# Nanobody swaps on a charged helical face of a DUF1311 protein

One glutamate stood out on the target, a DUF1311 domain-containing protein from Paracoccaceae: two arginines and a tyrosine of the starting nanobody converged on it. It lay on a largely helical face rich in acidic side chains. All structures and binding outcomes here came from computation, not experiment.

Target sequence: MRLAVLTAAVGLALSGAAAAQDIDFDIQPTLDCIEEAPRSDHRPICVGEAAQACVRRLRGAGPVDISLCMEQETRYWARRMETALDAMEEKAKAADEAFAKTEMAEKVPFELTEDLALMQTAWEDWREKRCAFEAMLHRGTPDASLAAAWCMVRRTGAQALFLERAVAQD

Starting nanobody: QVQLQESGGGLVQPGGSLRLSCAASGDVSEIYRVGWYRQSPGKQRELVATINEAGSAVHVYSVKGRFTISRENAKNAWYLQMNSLKPEDTGVYYCHARGYGRAGSWGQGTQVTVSS

Structure prediction before any mutation:
């Protein structure tokens, strides 16, 4: 009876401890796809290429190892996303300061900085719910965690690319 | 995993002040952004303020000038200084830490009640 409880606890610990496996991850396949994309609106299709290449290099892989490959690319995109968000916040602050000096400021009580923060917060909540729903389509099977992990790669990469485009806009 | 613990809530009169604290433990090097959120009775949890690794903060319009988010790098702690409190500020306040990988971490919340 107590051994069954320890097995369940070990399963939860494996989700966190699985990062201790030495996964051979290289982001370059995703970056190569993006560089070769004919148009900027095709770049999100490239998100996940590195994770898939990582999976193809696995030997004797189960769902945990496959999810680790996906998590590595998600971490890459999360870093790019946060960098783009920081840059966009600085641009938004400057834009709000400039707009506050115009005659229109009294008529437009909203700020770009707040809209950015609210958009990003709503997106994070949406991603969590979207990826939970995609996992539930496979509930009761090993594919549920894989579906969630893949969803995280795709949604995070797309948001990172969107924010980078927003930063670049002039 | 990151674990968060909020403290500093309580009952105050309109116009009063409170300082909320959020202490992080676990894999704290994974934290890239912290936010304070609040949930009023019958409403969805909403953003109040965020702060990045460099200490750059954004506050929502309804609290701008009254609330200040800050961080103390040496202690893995974040704060929300709340001044000029109003009854509509009543709710459970949560800190949220965003790291890379899976979804971010939430604290258990601390109650703030602004009432005469």
């Amino acid at each position: 009876m107590r051994l069954a409880v320890l097995t369940a606890a070990v399963g939860l610990a494996l989700s966190g401890a699985a990062a201790a496996q030495d996964i051979d991850f290289d982001i370059q396949p995703t970056l190569d796809c993006i560089e070769e994309a004919p148009r900027s609106d095709h770049r999100p299709i490239c998100v996940g290429e590195a994770a898939q290449a990582c999976v193809r290099r696995l030997r004797g892989a189960g769902p945990v190892d496959i999810s680790l490959c996906m998590e590595q690319e998600t971490r890459y995109w999360a870093r790019r996303m946060e960098t783009a968000l920081d840059a966009m916040e600085e641009k938004a602050k400057a834009a709000d300061e400039a707009f506050a000096k115009t005659e229109m400021a009294e008529k437009v009580p909203f700020e770009l900085t707040e809209d950015l923060a609210l958009m990003q917060t709503a997106w994070e909540d949406w991603r969590e719910k979207r990826c939970a729903f995609e996992a539930m389509l496979h509930r009761g099977t090993p594919d549920a965690s894989l579906a969630a992990a893949w969803c995280m790669v795709r949604r995070t990469g797309a948001q990172a690319l969107f924010l980078e485009r927003a930063v670049a806009q002039d | 995993q990151v674990q968060l613990q909020e403290s500093g809530g309580g009952l105050v009169q309109p116009g009063g002040s409170l300082r909320l604290s959020c202490a992080a433990s676990g894999d704290v090097s994974e934290i890239y952004r912290v936010g304070w959120y609040r949930q009023s009775p019958g409403k969805q949890r909403e953003l109040v303020a965020t702060i990045n690794e460099a200490g750059s903060a954004v506050h929502v319009y309804s609290v701008k000038g009254r609330f200040t988010i800050s961080r103390e790098n040496a202690k893995n702690a974040w704060y929300l200084q709340m001044n000029s409190l109003k009854p509509e500020d009543t709710g459970v306040y949560y800190c949220h830490a965003r790291g890379y990988g899976r979804a971010g971490s939430w604290g258990q919340g601390t109650q703030v009640t602004v009432s005469s």

That glutamate, target Glu82, met binder Tyr32, Arg33 and Arg98. Each round made one or two swaps in the incumbent, the best binder so far.

## Round 1: Glu30Leu + Ser56Asn

In CDR1, Glu30 formed a salt bridge with target Arg75, while Ser56 in CDR2 hydrogen-bonded to target Glu90 and Lys93. The variant was predicted to be a far worse binder than the incumbent. It could not be placed reliably on the target. Leucine cannot keep the salt bridge, but neither swap was tested alone.

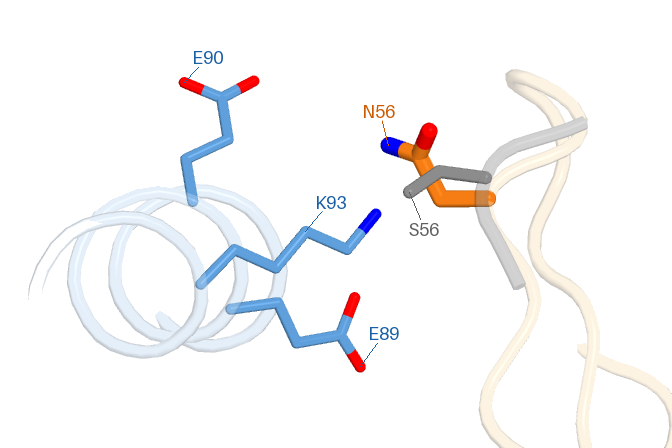
Ser56Asn beside target Glu89, Glu90 and Lys93, with the old side chain gray, the new one orange and target residues blue. Only one of the repeated predictions is pictured each time, with dashes for its possible hydrogen bonds; the text counts only contacts that most of the models share.

## Round 2: Arg33Ile

Arg33 in CDR1 formed salt bridges with target Glu82, Asp86 and Glu89 and rested against Leu85. Modelling Arg33Ile suggested far poorer binding. No dependable complex emerged, probably because a short, nonpolar side chain cannot pair with this acidic cluster.

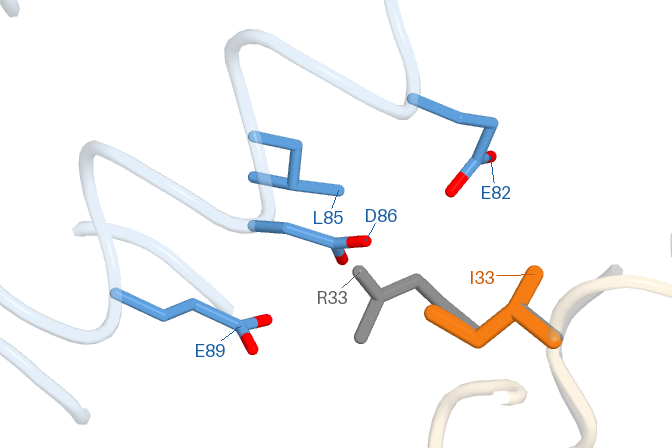
Arg33Ile laid onto the earlier design's pose, with target Glu82, Leu85, Asp86 and Glu89.

## Round 3: Ser56Tyr + Tyr100Leu

Ser56 bonded to target Glu90 and Lys93, and Tyr100 in CDR3 lay across target Arg75, Ala78 and Arg79. The variant was expected to bind far less tightly than the incumbent. Its position on the target was uncertain. Crowding at 56 or loss of the ring at 100 could have been responsible.

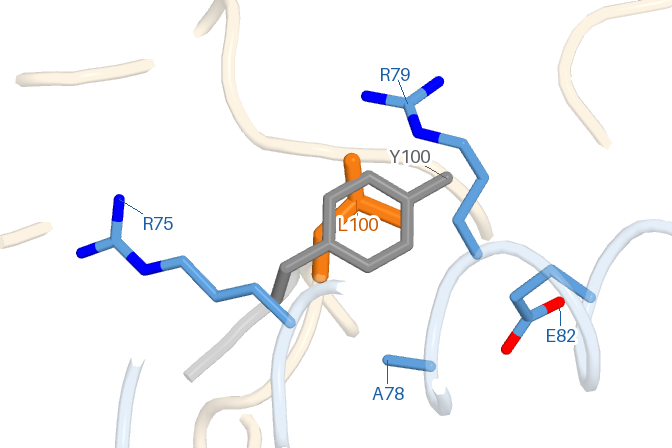
Tyr100Leu with target Arg75, Ala78, Arg79 and Glu82.

## Round 4: Ser56Asn + Arg102Lys

Ser56 held target Glu90 and Lys93, whereas Arg102 in CDR3 only grazed target Met152. Following these swaps, predicted binding was greatly reduced, and no credible pose was found. Ser56Asn, shared with round 1, was the likelier suspect, though it was never isolated.

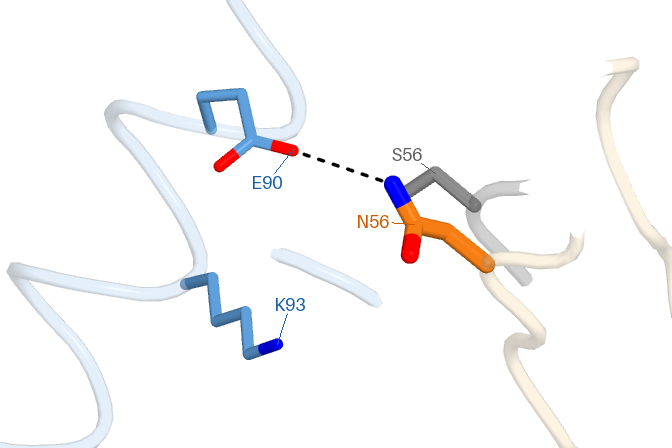
Ser56Asn with target Glu90 and Lys93.

## Round 5: Glu53Arg

Glu53 in CDR2 had no lasting contact with the target. Against the incumbent, Glu53Arg ranked higher for predicted binding and was carried forward. The arginine found no steady partner either, so direct contacts did not explain the gain. Trading negative charge for positive may have suited the acidic face at longer range.

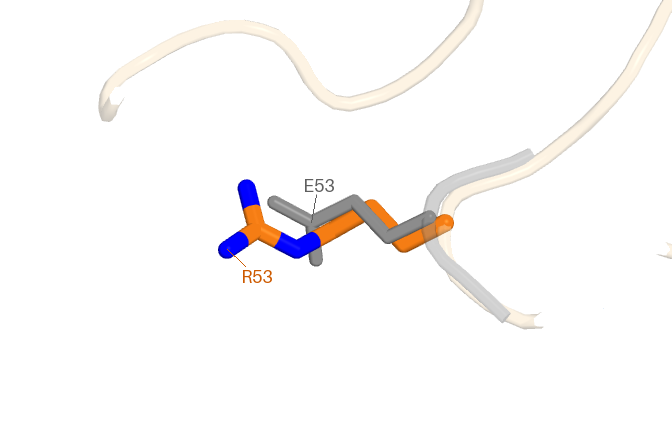
Glu53Arg, with no target residue near enough to draw.

## Round 6: Gly101Ser

Gly101 in CDR3 brushed target Thr74, Arg75 and Met152. With Gly101Ser, computed affinity roughly matched the incumbent's, and the swap was not kept. The serine hydrogen-bonded to target Glu71 and pressed against it and Arg75. Elsewhere, binder Tyr100 gained a hydrogen bond to target Glu82, while binder Arg33 and Arg98 lost their salt bridges to it. Gains and losses may have cancelled.

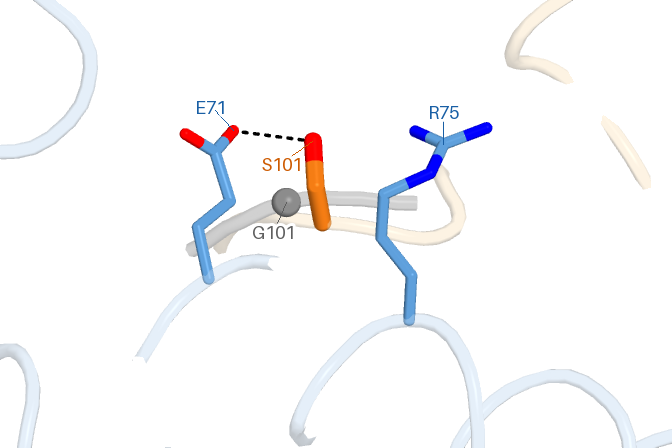
Gly101Ser with target Glu71 and Arg75.

## Round 7: Ala103Pro

Ala103 in CDR3 made no consistent target contact. The variant was predicted to be about as good a binder as the incumbent, which stayed. Proline leaned on target Thr7, outside the main site, apparently to little effect.

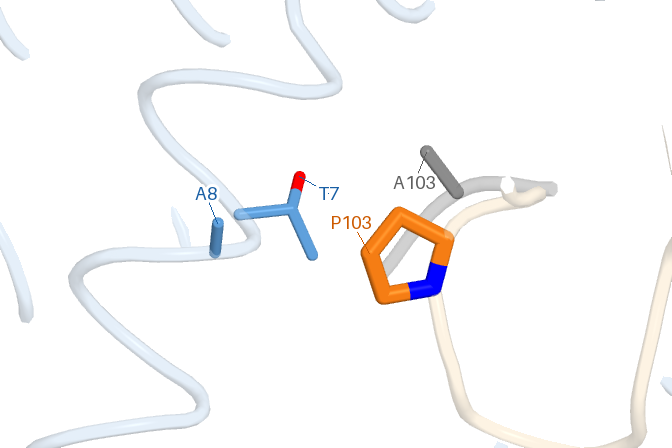
Ala103Pro with target Thr7 and Ala8.

## Round 8: Thr50Ile

Thr50 in CDR2 lightly touched target Glu89. Modelling Thr50Ile suggested poorer binding. Isoleucine merely skimmed target Ala117, so it probably gave up a hydroxyl in polar surroundings without gaining useful packing.

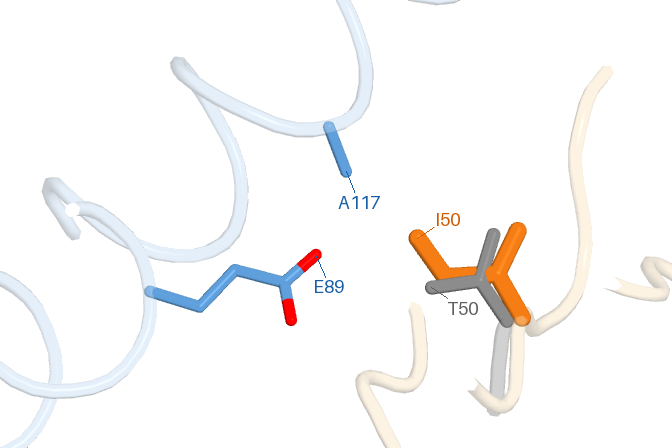
Thr50Ile with target Glu89 and Ala117.

## Round 9: Tyr32Arg + Val58Phe

Tyr32 in CDR1 rested on target Glu82, and Val58 in CDR2 on target Glu89 and Thr113. The variant was expected to bind much less tightly than the incumbent. Despite its complementary charge, the new arginine scarcely reached Glu82. The phenylalanine met target Thr113, Glu114 and Ala117, but binder Ala57 lost its backbone hydrogen bond to target Lys93, and binder Val60 lost its packing against target Glu114. The larger ring may have displaced its neighbours, though either swap could have caused the drop.

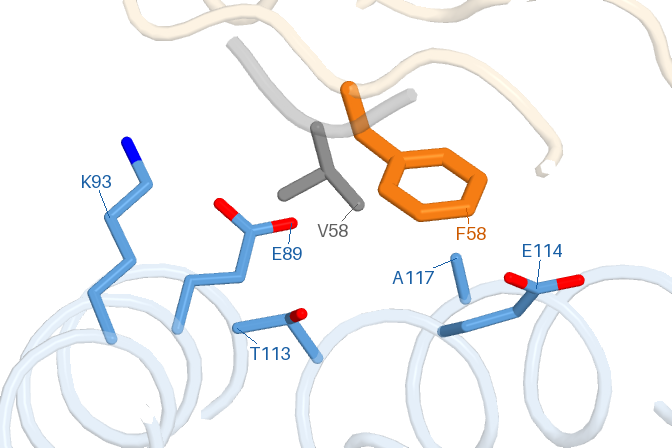
Val58Phe with target Glu89, Lys93, Thr113, Glu114 and Ala117.

## Round 10: Arg33Tyr

Arg33 paired with target Glu82, Asp86 and Glu89 and lay against Leu85. Following Arg33Tyr, modelled binding was sharply reduced, with no trustworthy placement. A large side chain with a hydroxyl apparently could not stand in for the charged guanidinium group.

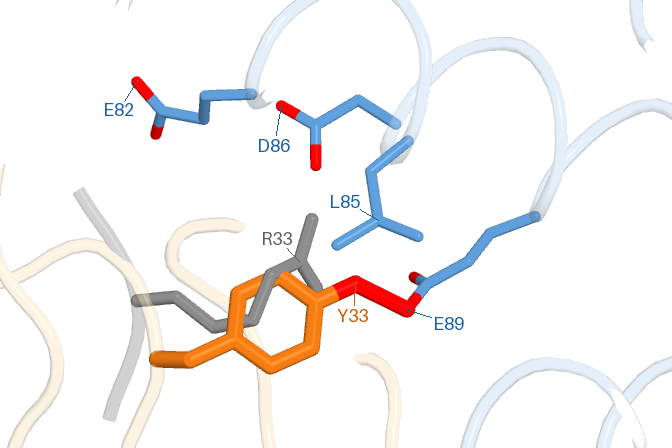
Arg33Tyr with target Glu82, Leu85, Asp86 and Glu89.

## Round 11: Arg33Lys + Asn52Ala

Arg33 engaged the acidic cluster, where Asn52 in CDR2 also touched and hydrogen-bonded to target Asp86. Against the incumbent, the variant ranked far lower for predicted binding. Its pose was unresolved. Lysine keeps the charge but is less able to bridge several carboxylates, and alanine removes the amide. Either loss might have sufficed.

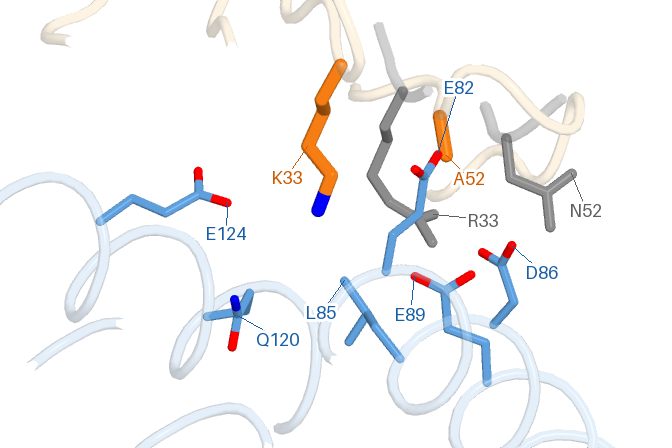
Arg33Lys + Asn52Ala with target Glu82, Leu85, Asp86, Glu89, Gln120 and Glu124.

## Round 12: Ser56Asp

Ser56 hydrogen-bonded to both target Glu90 and Lys93. With Ser56Asp, computed affinity decreased relative to the incumbent. Aspartate brought a negative charge close to Glu90, and binder Asn52 lost its packing against target Asp86. Repulsion was a plausible cause, since a neutral hydroxyl can serve an acid and a base at once, while a carboxylate suits only the base.

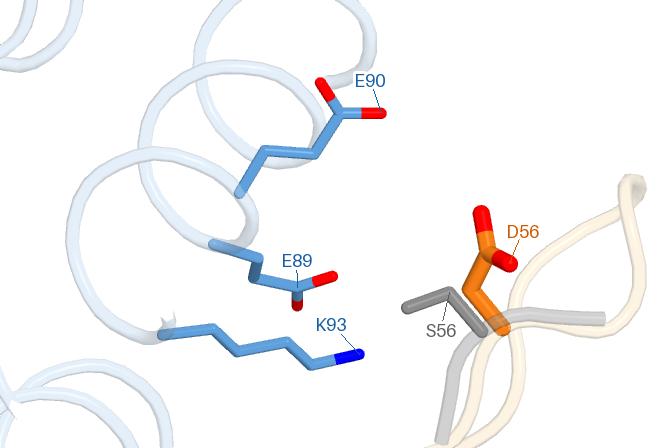
Ser56Asp with target Glu89, Glu90 and Lys93.

## Round 13: Gly99Leu

Gly99 in CDR3 had no regular partner on the target. The variant was predicted to be a better binder than the incumbent and replaced it. Leucine made no steady contact, and binder Arg98 lost its salt bridge to target Glu82, so the contacts left the gain unexplained. Replacing a flexible glycine may have steadied the loop.

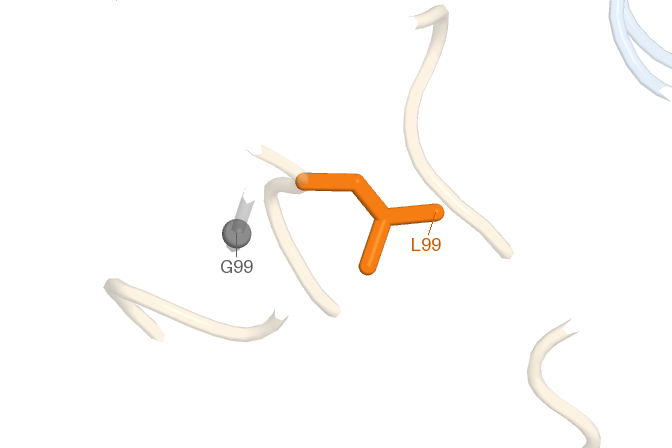
Gly99Leu, with no target residue close enough to show.

## Round 14: Ala103Pro

In the incumbent, now carrying Glu53Arg + Gly99Leu, Ala103 just reached target Met152. Modelling Ala103Pro suggested essentially unchanged binding, and it was not adopted. Proline sat more fully against Met152, but binder Ser56 lost its hydrogen bond to target Glu90, and binder Glu30 approached the like-charged target Glu71. These shifts may have offset the packing.

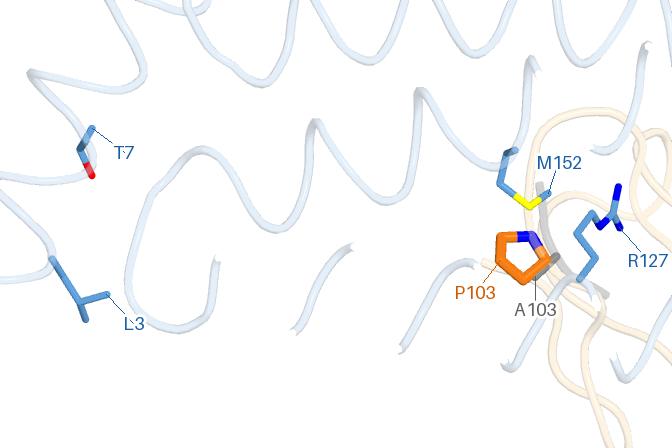
Ala103Pro with target Leu3, Thr7, Arg127 and Met152.

## Round 15: Gly101Ser + Ala103Pro

Gly101 grazed target Glu71, Thr74 and Arg75, and Ala103 grazed target Met152. The variant was expected to bind more tightly than the incumbent, and both swaps were kept. Serine nestled against Glu71 and Arg75, hydrogen-bonding to the latter, while proline rested on Met152. Binder Arg53 gained a salt bridge to target Glu82, though it also neared the like-charged target Arg79.

Neither swap had helped alone, although Gly101Ser had been tried only before Gly99Leu. Proline's restricted backbone may have helped position the serine.

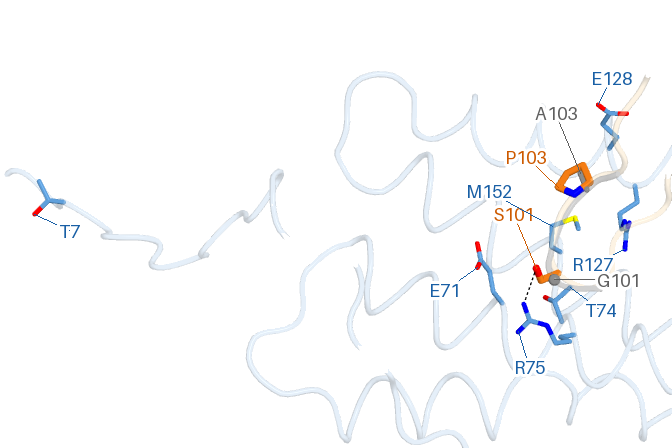
Gly101Ser + Ala103Pro with target residues including Glu71, Thr74, Arg75 and Met152.

## Round 16: Asn52Lys + Tyr100Glu

Asn52 bonded to target Asp86. Tyr100 covered target Arg75, Ala78, Arg79 and Glu82, with a hydrogen bond to the last. Following these swaps, predicted binding was greatly reduced, and no reliable complex was obtained. Both new charges had possible partners nearby, but lysine may have been too long, and glutamate lacked the ring and could have repelled Glu82. Their effects could not be separated.

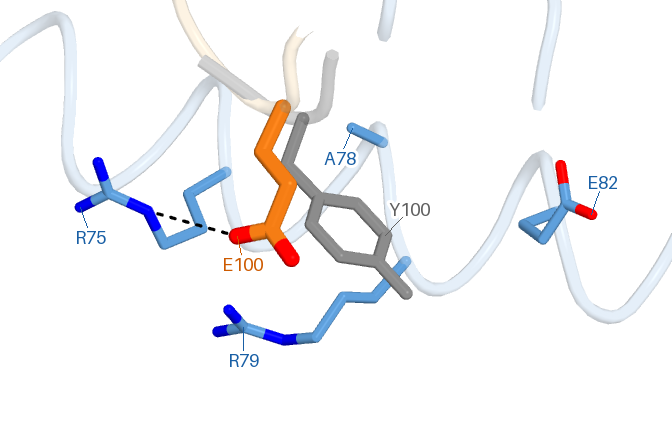
Tyr100Glu with target Arg75, Ala78, Arg79 and Glu82.

## Glu53Arg + Gly99Leu + Gly101Ser + Ala103Pro

The best design overall came from round 15 and carried these four swaps. It was predicted to bind far better than the start, with a confidently modelled interface.

Final nanobody: QVQLQESGGGLVQPGGSLRLSCAASGDVSEIYRVGWYRQSPGKQRELVATINRAGSAVHVYSVKGRFTISRENAKNAWYLQMNSLKPEDTGVYYCHARLYSRPGSWGQGTQVTVSS

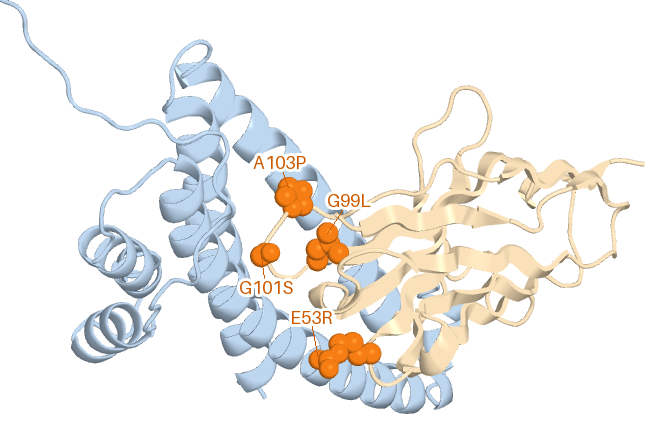
The whole final complex, with the target pale blue, the binder pale orange and side chains changed from the start as orange spheres.

## What this target wants from a binder

The predictions favored arginine at binder position 33, against target Leu85, Asp86 and Glu89, and a small, neutral hydroxyl at 56, between target Glu90 and Lys93. They also favored keeping the binder's acidic Glu30 opposite target Arg75, its Asn52 amide at target Asp86, its Tyr32 and Tyr100 rings around target Glu82, and its compact Val58 on target Thr113, although these five were changed only in double swaps. The framework's Tyr37, Leu47, Val60, Tyr61 and Lys64 extended the interface along target residues 111 to 121 but were never varied.

Predicted gains came where the binder initially made little contact: arginine at 53, leucine at 99, and serine at 101 together with proline at 103. The predictions disfavored removing the charge at 33, placing an acid at 56 or isoleucine at 50, and trading established contacts for side chains that merely looked complementary in charge.